The target, a LuxR-family two-component transcriptional regulator from Thalassospira, has this sequence: MTNHIIVADDHPLFREGLRRLVENAIVGSLVHESETYAEVCETAERFGPPSLFVLDLLFPGFDGAHSVQELRNRFPISPILIVSMMADDTVINTLLEAGANGFTSKAAPPAILENSLTKVMDGEIVICRESDIPAWEVKTSPTPVEALSPRQKEVLLYLRQGLSNKEIARALDISPFTVRIHVSALLKTLGVTTRAAAAAIAARERI

The starting minibinder, 67 residues long, has this one: SMSDEEIRREAEKLLPELEEIAREKGLENHPEARERIRAFREDLDRGDYDVIEFIFAYYYVRRLANR

Predicted structure:
């Protein structure tokens, strides 16, 4: 059975990001986008119980815990993940009591939200409050080379070859200053402090 | 579902809002907020960004503003 997933948010840009994140995390899923609670209900009636509801807390027609309770009554099995900018513990607890299976802050890094999606699909209860999100800091997990932009990947390939910033600038027909910015940014993304360390990562990742 | 052009137009609307919020909340001296707003602007100008990371960086700055 195809995993059909309903994503609801009335902010077009965030809804697009959520859709892409769900498609990445749950391969082969059919994602239905909704802007209103009425659309969520209509979609679930038309296509049957979804494998997951991913709902903003603040969108037209959605009445928080009351709406969660209504969905739970109608769809006893479908997991419900709430994704919102902010909620205190009282609000989160009320949502869980109404039948939600999780809460994740919109401010969470995308990897945390992906993990929440997967865990809730597996039947786990997931809570990632704003206070659970680390302050801005360097990631402790290796950042894969695939996280680099196409231009950063080009620069990394030349770094592996031992080219200087001036030589890279000629190869790409850009200024050495621009190359320095790209080098600085890719070092930060890879979690290393030197060009040699970045080149070593590129060699191990078979670039 | 949005095209790359539609995403860019929506992001262009958010940048001045984000900059105004940062100024009003005194975040121009906050190193992380300053860096993320600069990166947001640069990514928008170049069109060379990961859409998911771009969108979530916006919400990170808004979170700081709510403190």
């Amino acid at each position: 059975m195809t995993n059909h997933i309903i994503v609801a948010d009335d902010h077009p840009l965030f809804r697009e990001g959520l859709r892409r994140l769900v498609e990445n995390a749950i391969v082969g899923s059919l994602v239905h986008e909704s802007e209103t609670y009425a659309e969520v209900c209509e979609t679930a009636e038309r296509f049957g119980p979804p494998s997951l509801f991913v709902l903003d807390l603040l969108f037209p027609g959605f009445d928080g815990a009351h709406s969660v309770q209504e969905l739970r009554n109608r769809f006893p099995i479908s997991p419900i993940l709430i994704v919102s900018m902010m909620a205190d513990d009282t609000v989160i607890n009320t949502l869980l009591e109404a039948g939600a299976n999780g809460f994740t802050s919109k401010a969470a890094p995308p990897a945390i939200l992906e993990n929440s999606l997967t865990k809730v699909m597996d039947g786990e209860i997931v809570i990632c409050r704003e206070s659970d999100i680390p302050a801005w800091e360097v990631k402790t997990s290796p950042t894969p080379v695939e996280a680099l932009s196409p231009r950063q990947k080009e620069v990394l390939l030349y770094l592996r070859q031992g080219l200087s910033n001036k030589e890279i600038a000629r190869a790409l027909d850009i200024s050495p200053f621009t190359v320095r910015i790209h080098v600085s940014a890719l070092l930060k993304t890879l979690g290393v402090t030197t060009r040699a360390a970045a080149a070593a990562i590129a060699a191990r990742e078979r670039i | 579902s949005m095209s790359d052009e539609e995403i860019r137009r929506e992001a262009e609307k958010l940048l001045p809002e984000l900059e105004e919020i940062a100024r009003e909340k005194g975040l121009e001296n906050h190193p992380e907020a300053r860096e993320r707003i600069r990166a947001f602007r640069e990514d928008l100008d170049r069109g060379d960004y990961d859409v998911i990371e771009f969108i979530f960086a916006y919400y990170y700055v808004r979170r700081l503003a709510n403190r």

The site centres on a helical stretch of the target, where Pro12, Leu13, Phe14 and Leu21 offer nonpolar surface beside the charged Glu16, Arg19 and Arg20. The binder lays its third helix across this patch and on toward target Met85, Lys106 and Pro110. Its N-terminal loop and first helix sit by target Leu13 and Glu16, and its second helix approaches target Trp136. All structures here are computed, and every verdict on binding is a prediction from a modelled interface, not a measurement. Each round mutates the best design so far, called the working design.

Round 1 tries R36I/V51Y/I52W/N66F. In the binder's third helix, Val51 rests on target Arg20, and Ile52 on target Arg20, Leu21 and Pro110. Binder Arg36 has no consistent partner, while Asn66 grazes target Met85 and Met86. The variant shows far poorer predicted binding and is dropped. It settles into no reliable pose. Two large aromatics may crowd a place that suits smaller side chains, though any of the four mutations could contribute.

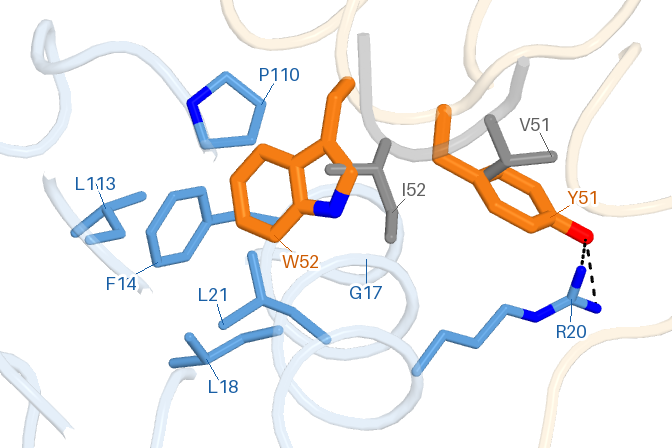
I52W and V51Y near target Arg20, Leu21 and Pro110, with old side chains in gray, new ones in orange and target residues in blue. Throughout, dashed lines are the polar contacts of just the one model drawn; a bond that most other predictions lack is treated as absent in the text.

Round 2 changes the binder's N-terminal loop with S1R/M2N. Ser1 touches target Arg19 and makes a backbone hydrogen bond to target Glu33. Met2 lies against target Pro12, Leu13 and Glu16, its backbone bonded to that glutamate. Relative to the working design, the pair makes the predicted interaction weaker and is set aside. The pose is uncertain, but arginine plausibly repels target Arg19, and asparagine offers less nonpolar surface than methionine.

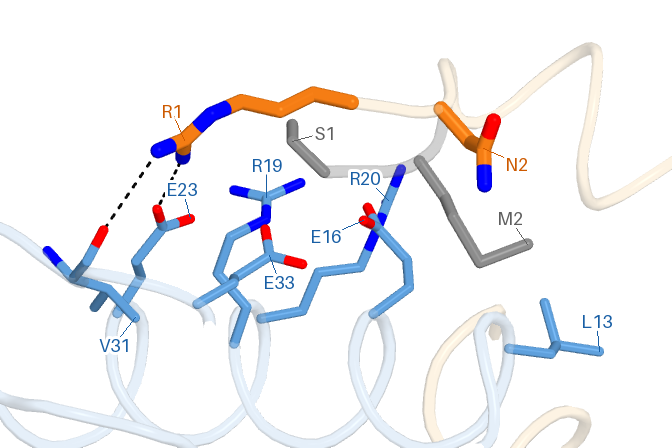
M2N and S1R beside target Leu13, Glu16, Arg19 and Glu33.

Round 3, E35L/E53Y, replaces two binder glutamates that lean on target Trp136 and Pro110, respectively. Predicted affinity is roughly retained, and the working design stays as it is. The binder shifts, and neither new side chain finds a lasting contact. Binder Arg62 reaches target Met85 while binder Phe56 leaves target Leu113, so gains and losses may cancel.

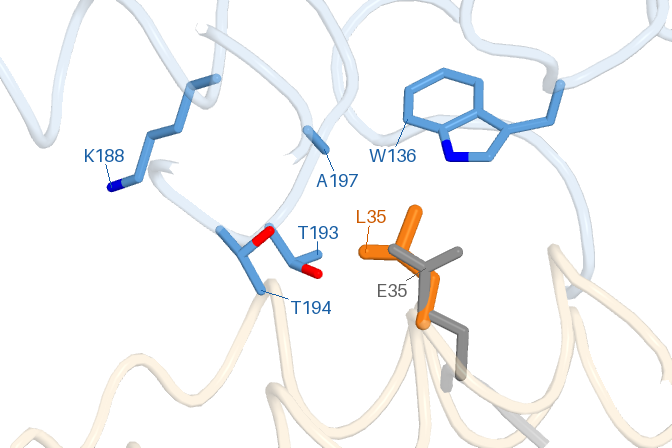
E35L with target Trp136, Lys188, Thr193 and Thr194.

Round 4 tests E32R/F56L. Binder Glu32 only brushes target Ala135, whereas Phe56, in the third helix, sits among target Phe14, Leu21, Lys106, Pro110 and Leu113. What the variant does to predicted binding is reduce it, so both original residues stay. No dependable pose emerges. Leucine probably cannot fill this largely hydrophobic hollow as a phenyl ring does, although E32R may share the blame.

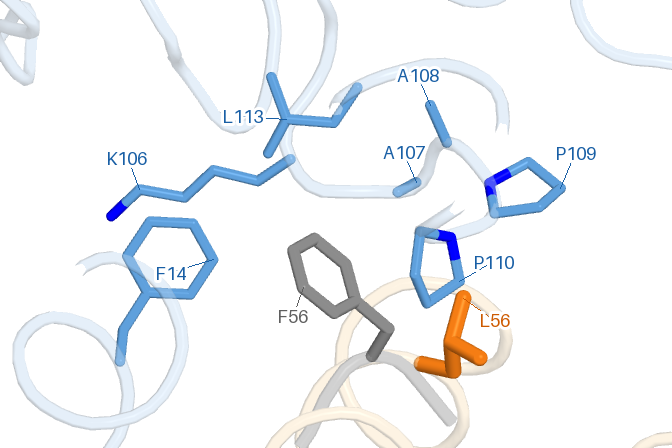
F56L, laid onto the earlier design's pose, among target Phe14, Lys106, Pro110 and Leu113.

Round 5 brings M2H/R63K. Binder Met2 covers target Pro12, Leu13 and Glu16, and Arg63, late in the third helix, lies on target Ala107 and Glu130. Put simply, the binder is predicted to stick less tightly, and the pair is discarded. With no trustworthy pose, one can only guess that histidine fits less well than flexible methionine, or that lysine lacks arginine's flat packing surface.

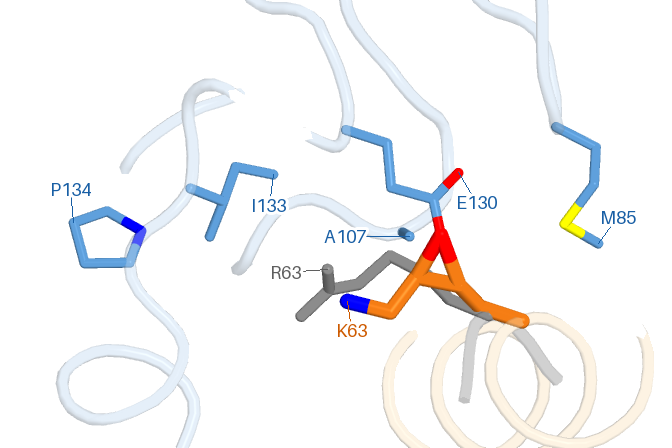
R63K near target Ala107, Glu130 and Ile133.

Round 6 is E53F/R63Y, replacing the binder glutamate on target Pro110 and the arginine on target Ala107 and Glu130. After these mutations, the binder is expected to gain affinity, and the variant becomes the working design. In a shifted pose, Phe53 meets target Arg180, Tyr63 keeps the arginine's partners, and binder Phe56 trades target Leu113 for Trp136. The rings may pack better than the charged side chains did, but their contributions cannot be separated.

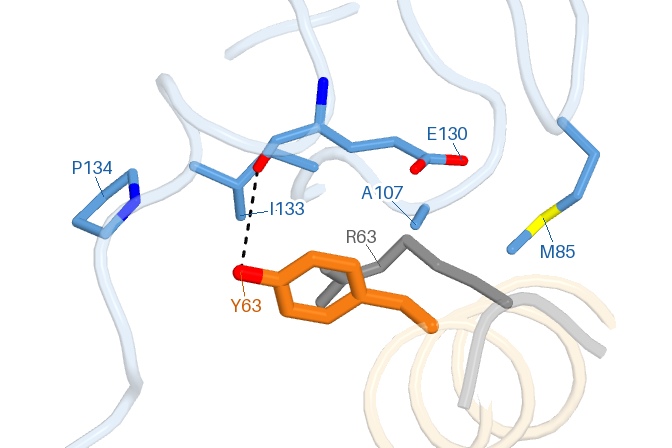
R63Y with target Met85, Ala107, Glu130 and Ile133.

Round 7 applies L14D/D43A. Leu14, in the binder's first helix, touches target Leu13, and Asp43, in the second, forms a salt bridge with target Arg180. The variant shows far better predicted binding, and both mutations are carried forward. The pose moves again and Asp14 hydrogen-bonds to target His11, which also gains packing from binder Tyr58 and a hydrogen bond from binder Tyr59. Ala43 has no stable partner, and binder Arg46 no longer sits near the like-charged target Arg195. The network around the histidine and the relief of repulsion likely outweigh the lost salt bridge.

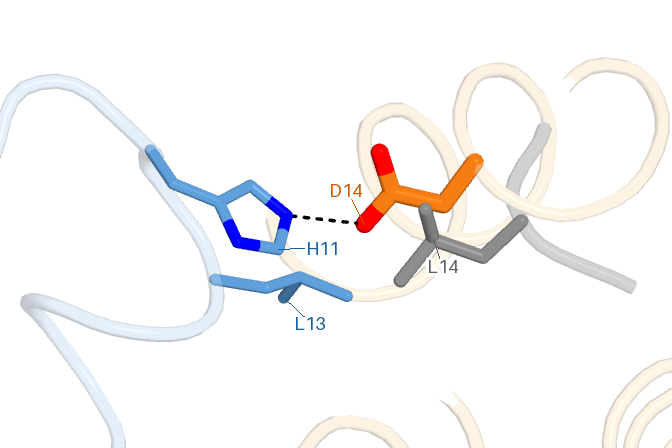
L14D beside target His11 and Leu13.

Round 8 alters the third helix with F54Y/Y58F/Y59K/Y63L. Binder Phe54 rests on target Leu13, Tyr58 on target His11, and Tyr63 on target Ala107 and Glu130. Binder Tyr59 bonds to target His11 and also contacts Phe14, Met85 and Lys106. Relative to the working design, the predicted interaction is far weaker, and the set is rejected. No convincing pose remains. Losing the well-connected Tyr59 ring while placing a positive charge near target Lys106 is one plausible cause among several.

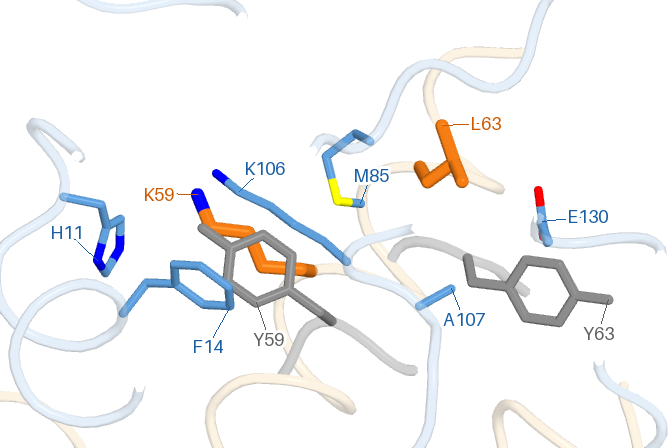
Y59K and Y63L with target His11, Phe14, Met85, Lys106, Ala107 and Glu130.

Round 9 tries S1K/F53Y. In the current pose, binder Ser1 just skims target Glu16 and Arg19, and binder Phe53 has no regular contact. Predicted affinity is diminished, so neither mutation is kept. Lys1 lies against target Arg19, suggesting charge repulsion, while Tyr53 finds no partner.

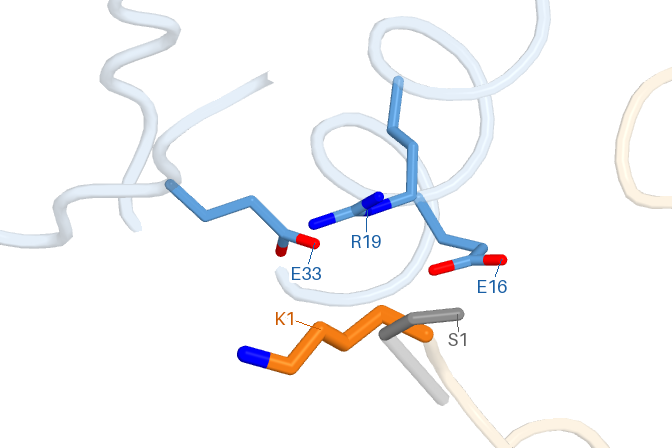
S1K near target Glu16, Arg19 and Glu33, with the old binder laid onto the new pose.

Round 10 makes the mutations A11V/I55L. Binder Ala11 scarcely reaches target Leu13, and binder Ile55 sits on target Leu13, Phe14 and Gly17. What this does to predicted binding is reduce it sharply, and the working design stands. Val11 now presses on target Leu13 and Leu55 keeps the isoleucine's partners, but target His11 loses its packing with binder Asp14 and its hydrogen bond with binder Tyr59. Added or rearranged bulk seems to disturb the polar network next door.

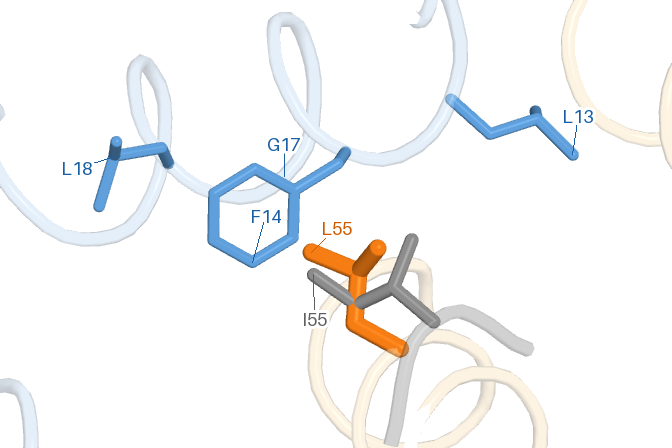
I55L against target Leu13, Phe14, Gly17 and Leu18.

Round 11 pairs M2H/F53M. Binder Met2 now lies on target Pro12 and Glu16, with backbone bonds to target Glu16 and Arg20, while binder Phe53 is unengaged. Put simply, the binder is expected to hold on far less tightly, and the pair is dropped. The pose shifts, and His2 hydrogen-bonds to target Glu16 but leaves Pro12. Met53 makes no lasting contact, and binder Ile52 comes off target Gly17. A polar bond may be poor compensation for the lost nonpolar packing.

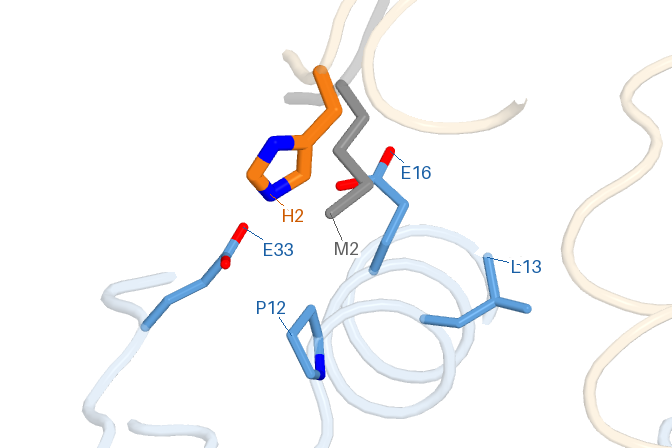
M2H with target Pro12, Leu13, Glu16 and Glu33.

Round 12 combines M2F/R36Y/I52M/F53A. Binder Met2 and Phe53 start as just described, Arg36 touches target Val138, and Ile52 covers target Gly17, Leu21 and Pro110. After these mutations, the binder shows a predicted loss in affinity, and none is adopted. Phe2 and Met52 preserve the old contacts, while Tyr36 and Ala53 have no firm ones. As the pose shifts, binder Val51 leaves target Glu16 and binder Ile55 leaves target Gly17, hinting at a less snug third helix.

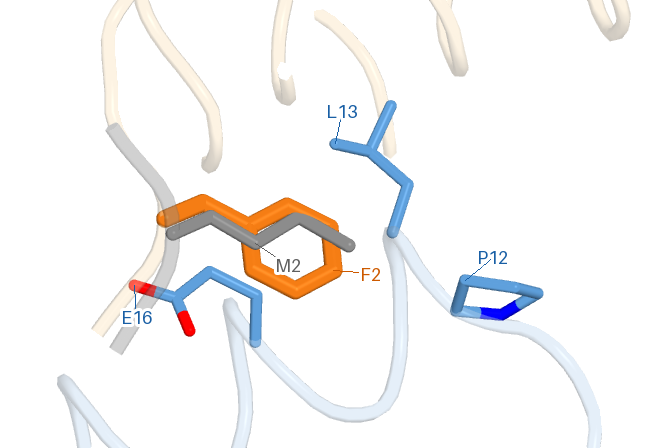
M2F beside target Pro12, Leu13 and Glu16.

Round 13 tests I7M/Y59S. Binder Ile7 grazes target Leu13 and Arg20, and binder Tyr59 spans target His11, Phe14, Met85 and Lys106. The variant shows far poorer predicted binding and is discarded. In the shifted pose, Met7 packs more fully on both its neighbours, but Ser59 reaches only target Met85 and Lys106. Serine keeps a hydroxyl yet is probably too short to deliver it to target His11, and it has no ring to lay on Phe14.

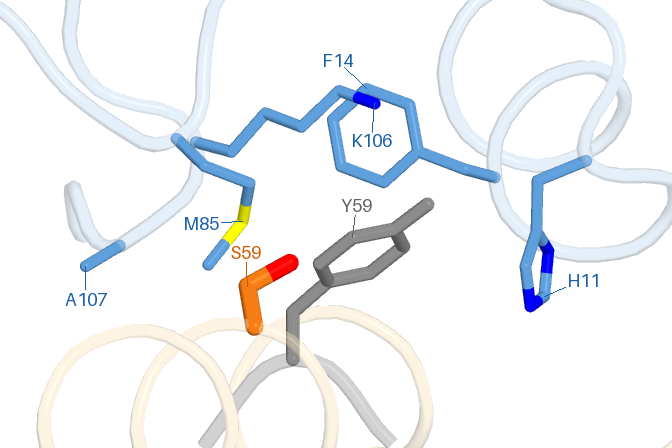
Y59S among target His11, Phe14, Met85 and Lys106.

Round 14 is M2K/Y63N, replacing the binder methionine on target Pro12 and Glu16 and the tyrosine on target Ala107 and Glu130. Relative to the working design, the computed interaction is much weaker, so both old residues stay. The new side chains keep those partners, but Lys2 comes close to target Arg15. Repulsion there, the smaller surface of Asn63, or both could explain the loss.

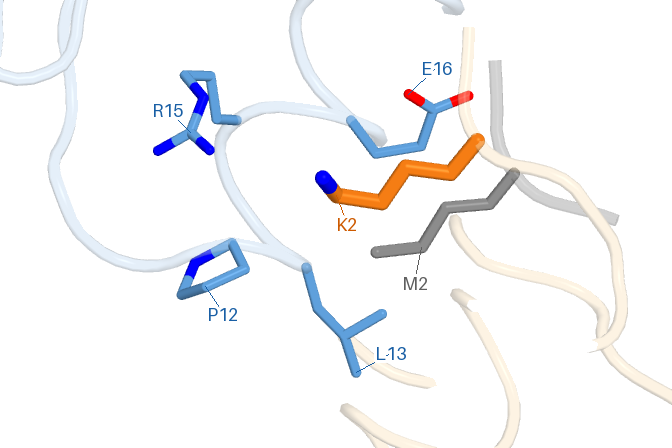
M2K near target Pro12, Arg15 and Glu16.

Round 15 introduces M2L/D4E/R34A/I55A. Binder Met2 lies on target Pro12 and Glu16, and Ile55 on target Leu13, Phe14 and Gly17. Binder Asp4 and Arg34 have no persistent contacts. Predicted affinity is improved, and this becomes the working design. Leu2 keeps the methionine's packing, Ala55 touches only target Phe14, and binder Glu4 and Ala34 remain unengaged. Binder Ser1 regains target Arg19 and Glu33, and binder Glu35 reaches target Val138. A smaller residue at 55 may let the binder seat better, though no mutation is tested alone.

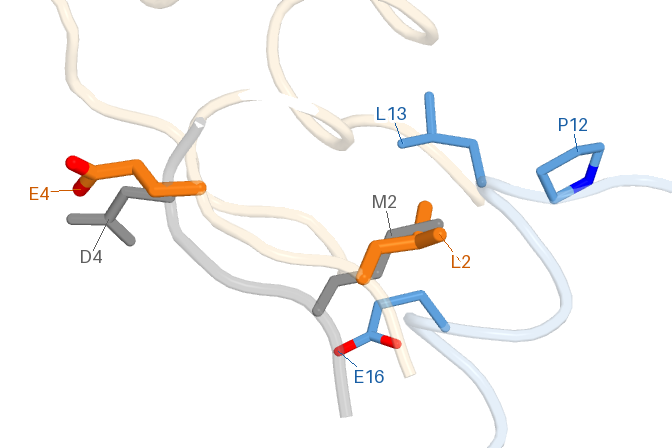
M2L and D4E with target Pro12, Leu13 and Glu16.

Round 16 tries R36L/A57Q. Binder Arg36 now lies along target Trp136 and Val138 and hydrogen-bonds to the tryptophan's backbone, while binder Ala57 only brushes that tryptophan. What the pair does to predicted binding is cut it severely, and it is set aside. Leu36 holds only target Val138, which binder Glu35 lets go, and Gln57 adds little. The likely cost is the hydrogen bond and reach that a leucine side chain cannot supply.

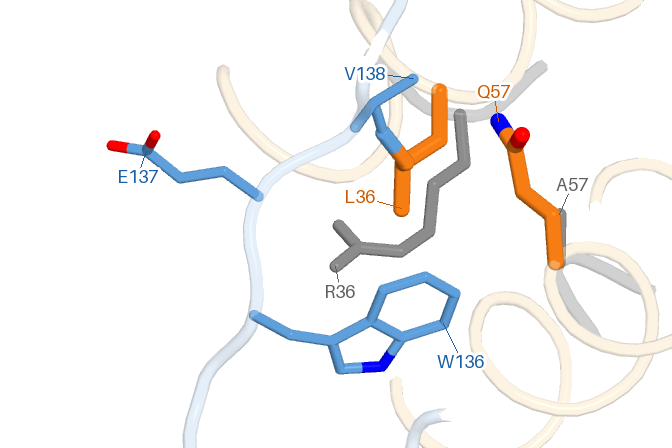
R36L and A57Q by target Trp136, Glu137 and Val138.

Round 17 applies L2Q/E10S/E35D/Y58K. Binder Leu2 contacts target Pro12 and Glu16, Glu10 contacts target Pro12 and Leu13, Glu35 meets target Val138, and Tyr58 meets target His11. Put simply, the binder is predicted to stick far less tightly, and the set is rejected. The pose shifts, Gln2 loses its hold, and binder Ser1 leaves target Arg19 and Glu33. The shorter Ser10 and Asp35 hardly reach the target. Lys58 hydrogen-bonds to target His11, apparently too little to repay so much lost packing.

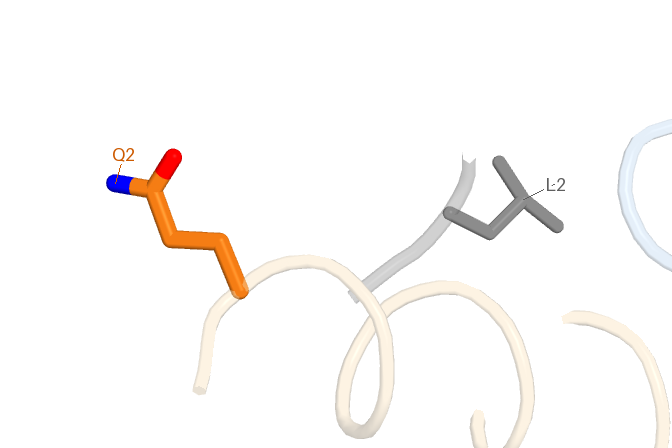
L2Q, with the old binder laid onto the new pose and no target residue close enough to draw.

The best design overall is the one from round 15, carrying M2L/D4E/L14D/R34A/D43A/E53F/I55A/R63Y. It is predicted to bind far better than the start, with a confidently modelled interface.

Its sequence is: SLSEEEIRREAEKDLPELEEIAREKGLENHPEAAERIRAFREALDRGDYDVIFFAFAYYYVRYLANR

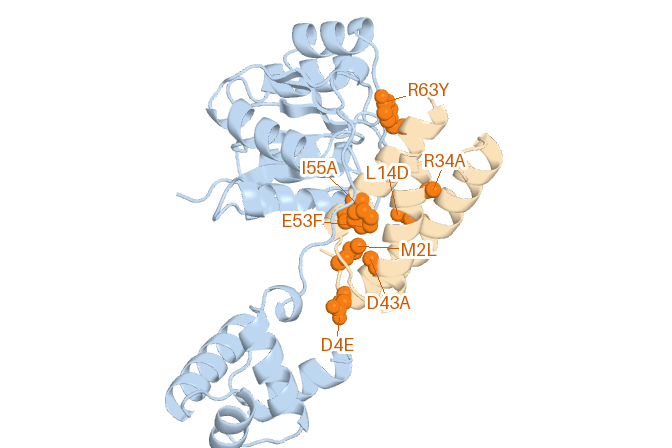
The final complex, with the target in pale blue, the binder in pale orange and side chains that differ from the start as orange spheres.

Because the mutations come in groups, the preferences at single positions are inferences. The predictions favor a hydrophobic third helix on the binder, with modest aliphatic side chains at 51 and 52 over target Gly17 and Arg20, a small alanine at 55, and phenylalanine at 56 among target Phe14, Leu21, Pro110 and Leu113. They also favor Tyr63 on target Ala107, Glu130 and Ile133, together with Phe53, which ends up on target Val138. Around this core, they favor binder Asp14, Tyr58 and Tyr59 converging on target His11, binder Arg36 bonding to the backbone of target Trp136, and leucine or methionine at binder position 2 covering target Pro12 and Glu16.

They disfavor positive charge at binder positions 1 and 2, near target Arg19 and Arg15, and polar side chains at 2 generally. They also argue against bulky rings at 51 and 52, crowding around target Leu13, and giving up the binder's arginine at 36 or its aromatic rings at 56, 59 and 63.